The target was a bacterial DUF1905 domain-containing protein. Its binding site was a patch of strands and loops, rich in aromatic side chains and bordered by basic ones.

Target sequence: MTFTFDARLWRWREGSWFFVTLPHDVSDEIDDATAGMTGGFGAVKVAVRVGATEWSTSIFPSKEEKSFVLPVKKAVRSAEDLHEGSTTTFQLTLV

The starting design was a helical minibinder of 85 residues: SNAGLILAFAVFQVYKKRLEKEGKPSYQKNIKYLDKLLKELEKIKDKLSEKEIKELREKAKKMTNKELLDEARIGAAIVETLEDQ

All effects on binding described here, like the structures behind them, were predicted by computer and never measured in a laboratory.

At the start, binder helices 1, 2 and 4 surrounded Phe41, a loop residue of the target. Helix 4 also lay across the target's Trp12, Trp17, Phe19 and Phe60, within reach of its Arg13, Lys63 and Lys73. Each mutant was made from, and compared with, the best binder so far, the incumbent.

With glutamate in place of Lys66 and alanine in place of Leu82, both in helix 4, the modelled interaction got stronger. Lys66 had held a positive charge beside target Lys63, whereas glutamate formed a salt bridge with it. That probably explained the gain, since position 82 made no lasting target contact, though neither swap was tested alone. Both were carried forward.

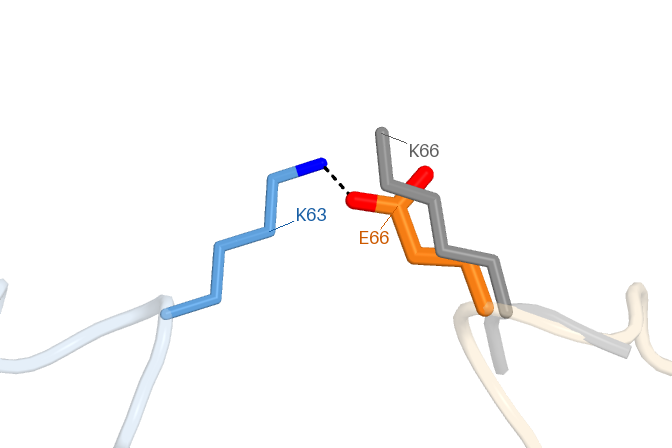
Glutamate in place of Lys66 near target Lys63, with the old side chain gray, the new one orange and the target blue. Here and below, any dashes link polar atoms that lie close in one sampled model; the description keeps to bonds found in a majority of the models.

A mutant with lysine in place of Glu71 and methionine in place of Ala76 was predicted to bind far more weakly. Helix 4 traded its salt bridge to target Arg13 for a pairing of like charges. Methionine reached target Ala43 as well as Phe41 and Phe60, but its bulk may have disturbed the fit, as binder Arg73 lost touch with Phe60.

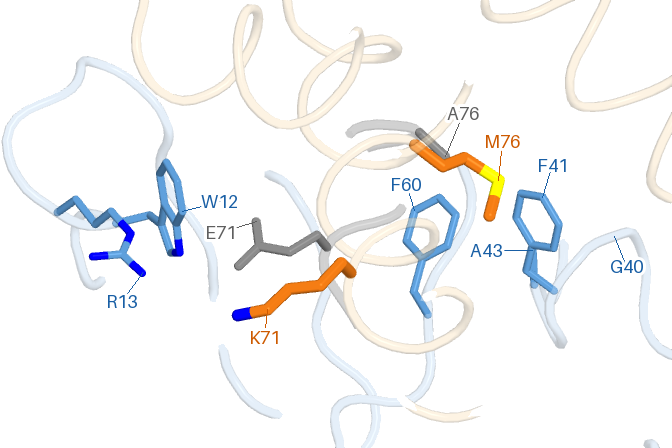
Methionine in place of Ala76 and lysine in place of Glu71, with target Arg13, Phe41, Ala43 and Phe60.

Serine in place of Asn30, with valine in place of Ala76, was computed to be highly unfavorable. From helix 2, Asn30 had hydrogen-bonded to the backbone of target Phe41, a residue the shorter serine hardly reached. Valine kept alanine's contacts, although its branched side chain suits a helix less well.

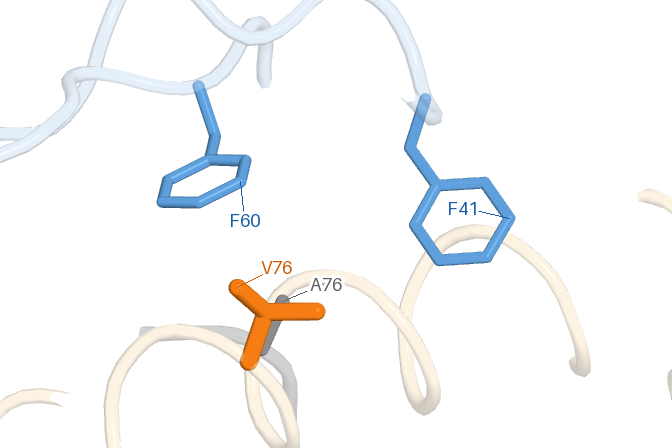
Valine in place of Ala76, beside target Phe41 and Phe60.

Phenylalanine in place of Arg73 and isoleucine in place of Ala77 made the modelled interaction much weaker. In helix 4, Arg73 had donated a hydrogen bond to the backbone of target Phe41, which phenylalanine's side chain cannot do, and Ala77 had nestled against target Phe19, Phe60 and Pro71. The mutant could not be placed reliably on the target, so its contacts were unknown.

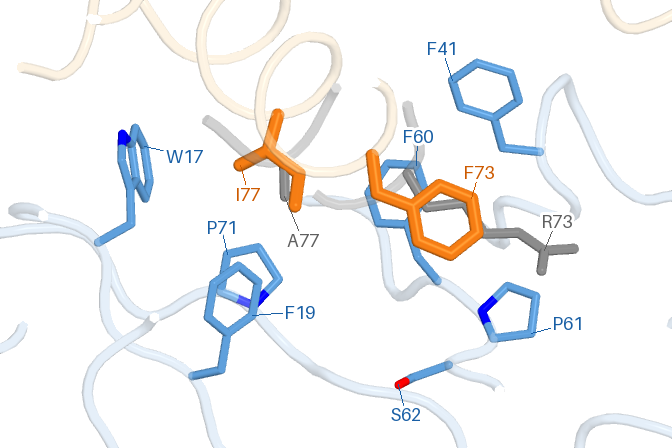
Phenylalanine in place of Arg73 and isoleucine in place of Ala77, with target Phe19, Phe41, Phe60 and Pro71.

With threonine in place of Glu66 and leucine in place of Ala76, predicted binding was far weaker. Threonine still touched target Lys63 but could not form the salt bridge. Leucine stayed against target Phe41 and Phe60, while binder Asn30 lost its hydrogen bond to Phe41, perhaps through crowding. New bonds from binder Asp70 to the target backbone did not compensate.

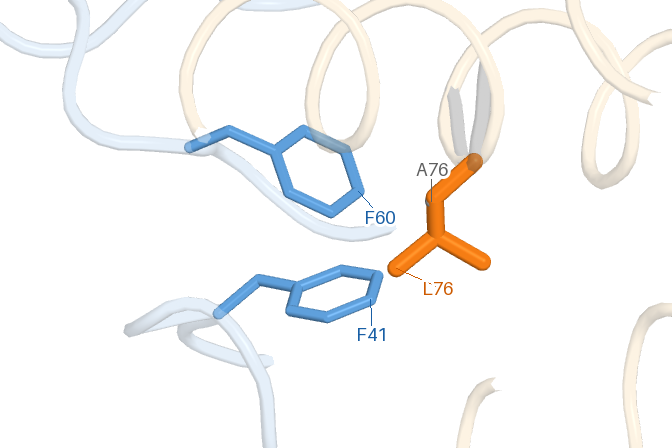
Leucine in place of Ala76, beside target Phe41 and Phe60.

Tyrosine in place of Leu69 and leucine in place of Glu80, both in helix 4, were together computed to be very unfavorable. Tyrosine added hydrogen bonds to the backbone of target Phe41 and Gly42, but binder Leu37 and Ala76 came away from Phe41. Leucine met target Phe60 at the cost of glutamate's hydrogen bond to target Ser58. The losses apparently outweighed the gains.

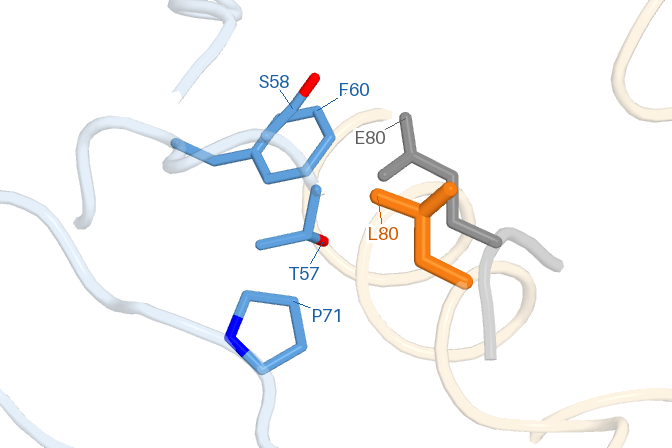
Leucine in place of Glu80, near target Ser58 and Phe60.

The modelled interaction got much weaker with phenylalanine in place of Tyr15 and histidine in place of Tyr33. Without its hydroxyl, residue 15 in helix 1 only grazed target Phe41. In helix 2, histidine touched target Gly40 and Phe41 but missed Phe60, which tyrosine had reached. Both smaller side chains may have covered the aromatic patch less well.

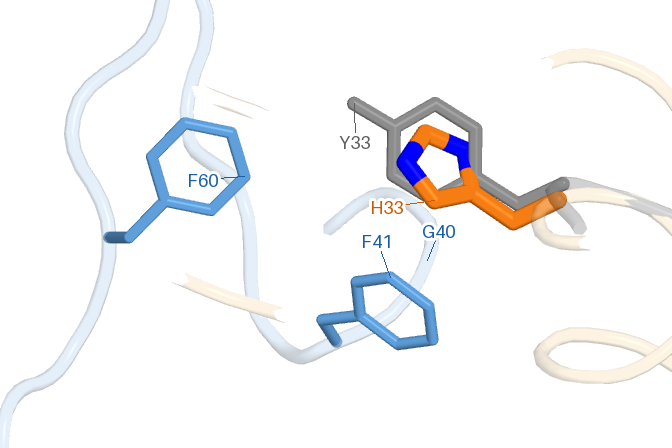
Histidine in place of Tyr33, with target Gly40, Phe41 and Phe60.

A mutant carrying phenylalanine in place of Asp70 and arginine in place of Ile74 was predicted to bind much more weakly. Position 70, previously just brushing target Lys63, now met target Trp12. Arginine kept isoleucine's contact with Trp12 but lost target Phe19, and binder Ala77 and Ile78 also lost aromatic partners. A charge on this hydrophobic face of helix 4 probably fitted poorly.

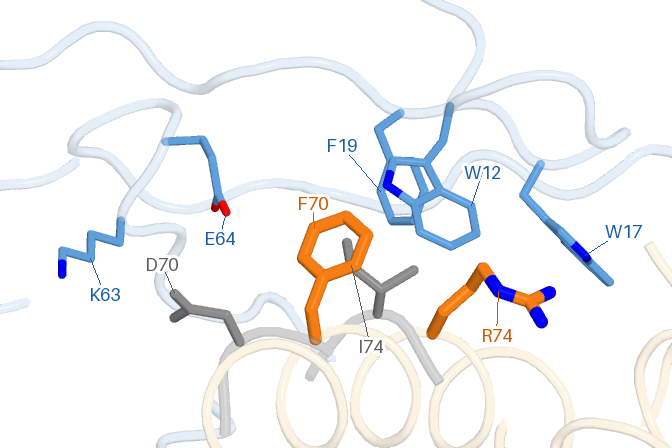
Arginine in place of Ile74 and phenylalanine in place of Asp70, with target Trp12, Phe19 and Lys63.

Leucine in place of Lys29, isoleucine in place of Ala72 and tyrosine in place of Asp84 left the modelled interaction far weaker. Lys29 had hydrogen-bonded to the backbone of target Thr38 and lain along Gly39 and Gly40, while Asp84 had touched target Lys74. Neither replacement held a lasting contact. Isoleucine still met target Phe41, but binder Asn30 lost its bond there, suggesting a looser hold on that loop.

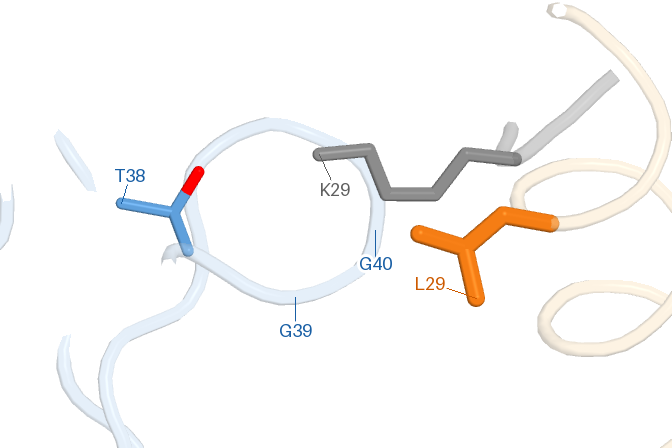
Leucine in place of Lys29, near target Thr38, Gly39 and Gly40.

With histidine in place of Leu7, valine in place of Glu20 and glutamate in place of Lys36, the binder was predicted to bind more tightly. Histidine, in helix 1, rested against target Trp12 as leucine had, and the other positions had no persistent target contact. Elsewhere, binder Asp70 engaged target Ser62 and Lys63, bonding to the latter's backbone. The contacts did not reveal which swap helped. This mutant became the incumbent.

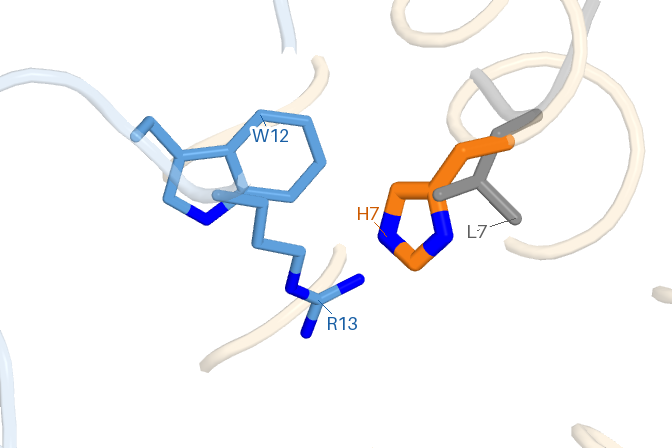
Histidine in place of Leu7, beside target Trp12 and Arg13.

Alanine in place of Tyr33, with glutamate in place of Asp84, was computed to be unfavorable. Alanine kept target Phe41 but lost Gly40, and binder Tyr15 slipped off Phe41. Near the end of helix 4, Asp84 had hydrogen-bonded to the backbone of target Lys74 and Ala75, whereas the longer glutamate only touched Lys73. Either loss could have mattered.

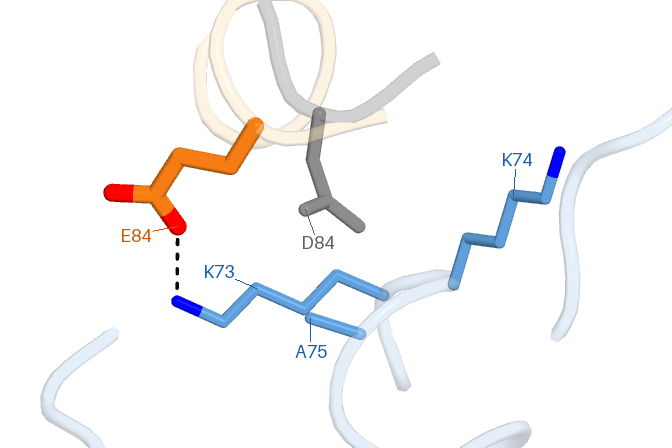
Glutamate in place of Asp84, with target Lys73, Lys74 and Ala75.

Predicted binding became far weaker with arginine in place of Glu71 and leucine in place of Ala76. A positive charge again faced target Arg13 where a salt bridge had been, probably repelling it. Despite its size, leucine touched only target Phe41 and lost Phe60. Binder Asp70 also let go of target Ser62 and Lys63.

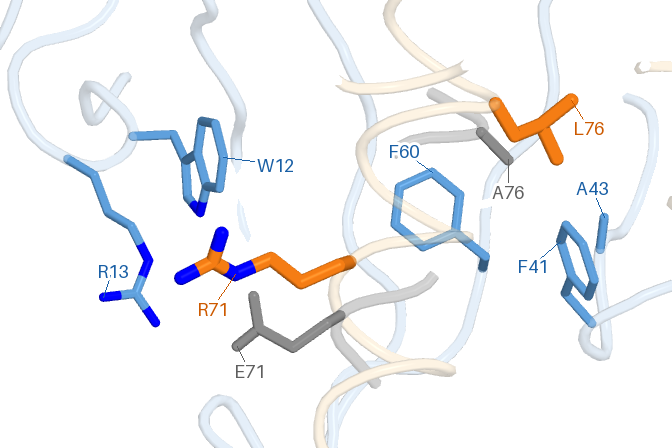
Leucine in place of Ala76 and arginine in place of Glu71, with target Arg13, Phe41 and Phe60.

Aspartate in place of Tyr33 and valine in place of Ile78 made the modelled interaction much weaker. Valine preserved the contacts with target Trp12 and Trp17 and added a backbone hydrogen bond to Trp17. Aspartate seemed the likelier cause: it set a charge beside target Phe41 and lost Gly40, while neighboring binder residues Lys29 and Asn30 lost their bonds to that loop.

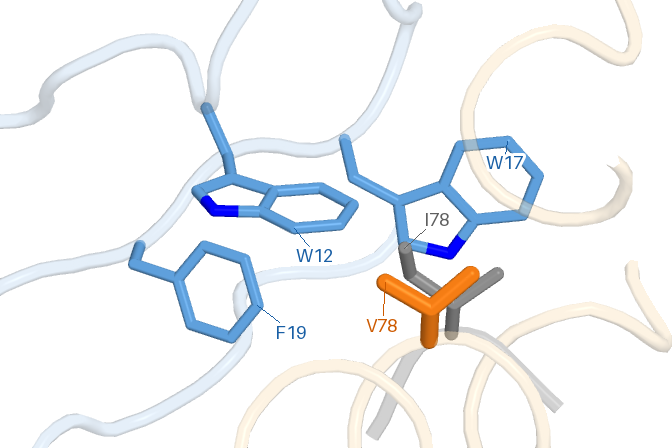
Valine in place of Ile78, near target Trp12, Trp17 and Phe19.

Methionine in place of Leu34, with alanine in place of Glu83, was computed to be favorable. Like leucine, methionine met target Phe41 from helix 2, while position 83 had no regular target partner. Binder Phe12, Tyr33 and Thr81 gained contact with target Phe41, Phe60 and Trp17 respectively, though other contacts lapsed, including binder Leu37's with Phe41. Flexible methionine may have let the pocket settle, but its effect was not isolated. Both swaps joined the incumbent.

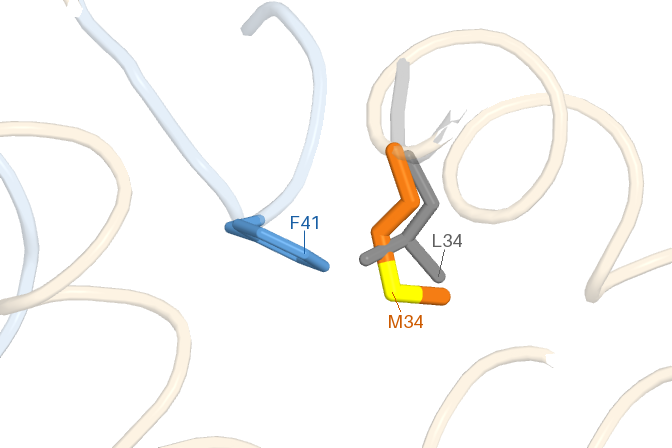
Methionine in place of Leu34, beside target Phe41.

The mutant with alanine in place of Gly4 and valine in place of Leu69 was predicted to bind far more weakly. Alanine pressed on target Trp12 and Trp17, which glycine had only skimmed, and may have displaced helix 1, since binder His7 and Phe12 lost target contacts. The shorter valine scarcely reached target Phe41, leucine's former partner.

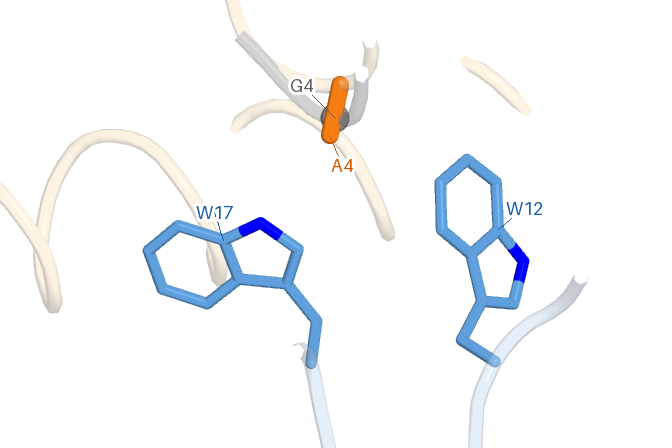
Alanine in place of Gly4, beside target Trp12 and Trp17.

With lysine in place of Glu71 and glutamine in place of Ala72, the modelled interaction got much weaker. Like charges once more replaced the salt bridge to target Arg13, this time with binder Ala76 intact. Glutamine kept alanine's contact with target Phe41, but a larger, polar group beside that ring may have added to the cost.

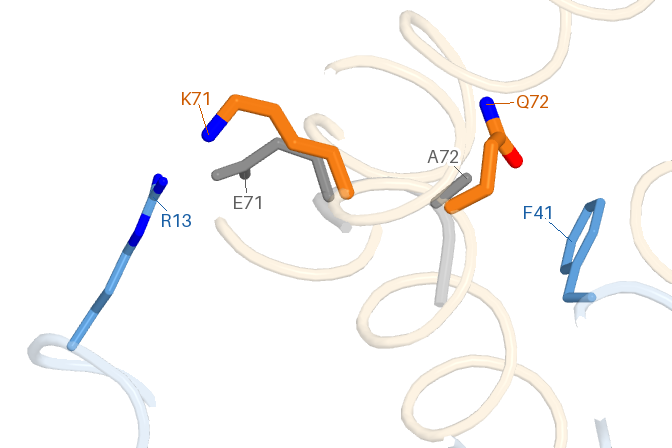
Lysine in place of Glu71 and glutamine in place of Ala72, with target Arg13 and Phe41.

Histidine in place of Leu69 and tryptophan in place of Arg73 gave weaker predicted binding. Both still touched target Phe41. Tryptophan also kept target Phe60 and reached the target's Ser62 and Val69, but gave up Pro61 and arginine's hydrogen bond to the Phe41 backbone. The added aromatic surface apparently did not repay the losses.

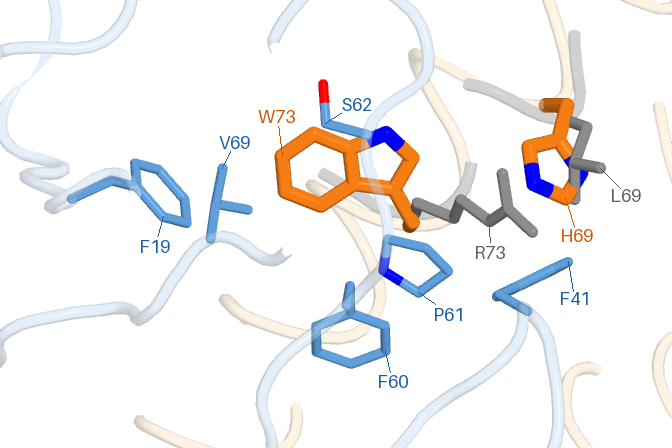
Tryptophan in place of Arg73 and histidine in place of Leu69, with target Phe41, Phe60, Ser62 and Val69.

Leucine in place of Gly4, with lysine in place of Asn30, was computed to be strongly unfavorable. As with alanine at position 4, contact with target Trp12 and Trp17 grew while binder His7 and Phe12 lost their partners, again suggesting little spare room. Lysine lay against target Phe41 without asparagine's hydrogen bond to its backbone.

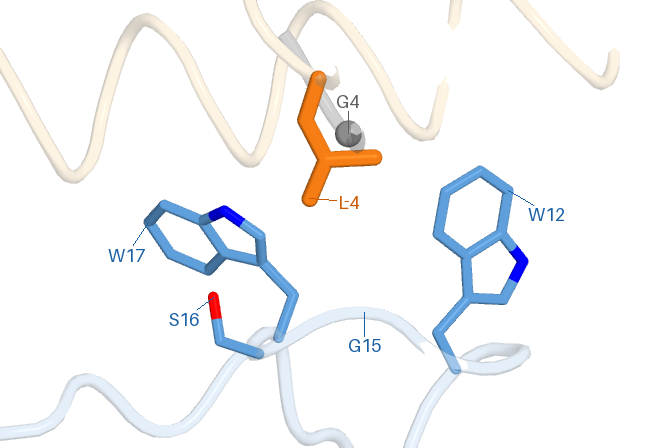
Leucine in place of Gly4, near target Trp12, Ser16 and Trp17.

The best design overall was the incumbent carrying His7, Val20, Met34, Glu36, Glu66, Ala82 and Ala83. It was predicted to bind far more tightly than the starting design, with a confidently modelled interface.

Final sequence: SNAGLIHAFAVFQVYKKRLVKEGKPSYQKNIKYMDELLKELEKIKDKLSEKEIKELREKAKKMTNEELLDEARIGAAIVETAADQ

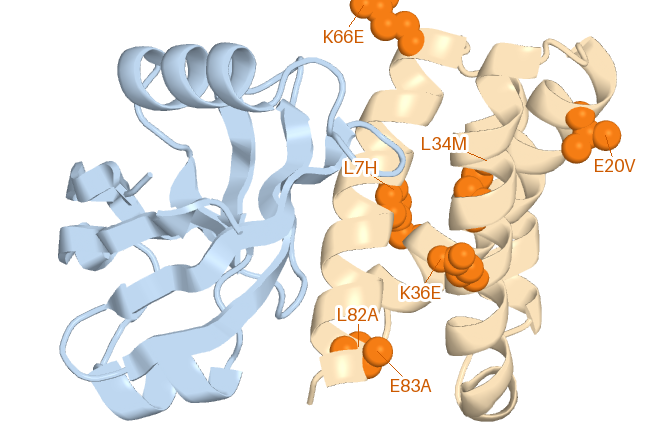
The final complex, with the target pale blue, the binder pale orange and side chains that differ from the start as orange spheres.

The predictions favored a binder that enclosed target Phe41 with aromatic and aliphatic side chains, here Phe12, Tyr15, Tyr33, Met34 and Leu69, while binder Lys29, Asn30 and Arg73 hydrogen-bonded to that loop's backbone. On helix 4, they favored alanines at 72, 76 and 77, close against the target's rings, and hydrophobic Ile74 and Ile78 by its tryptophans. Acidic binder residues suited the rim: Glu66 and Asp70 at target Lys63, Glu71 at target Arg13, Glu80 at target Ser58 and Asp84 at target Lys73.

Because swaps always came in groups, each positional preference remained an inference. Taken together, the predictions argued against a positive charge at binder positions 66, 71 or 74, more bulk at 4, 72, 76 or 77, a smaller side chain at 33, and giving up hydrogen bonds to the target's Phe41 loop in exchange for more nonpolar contact.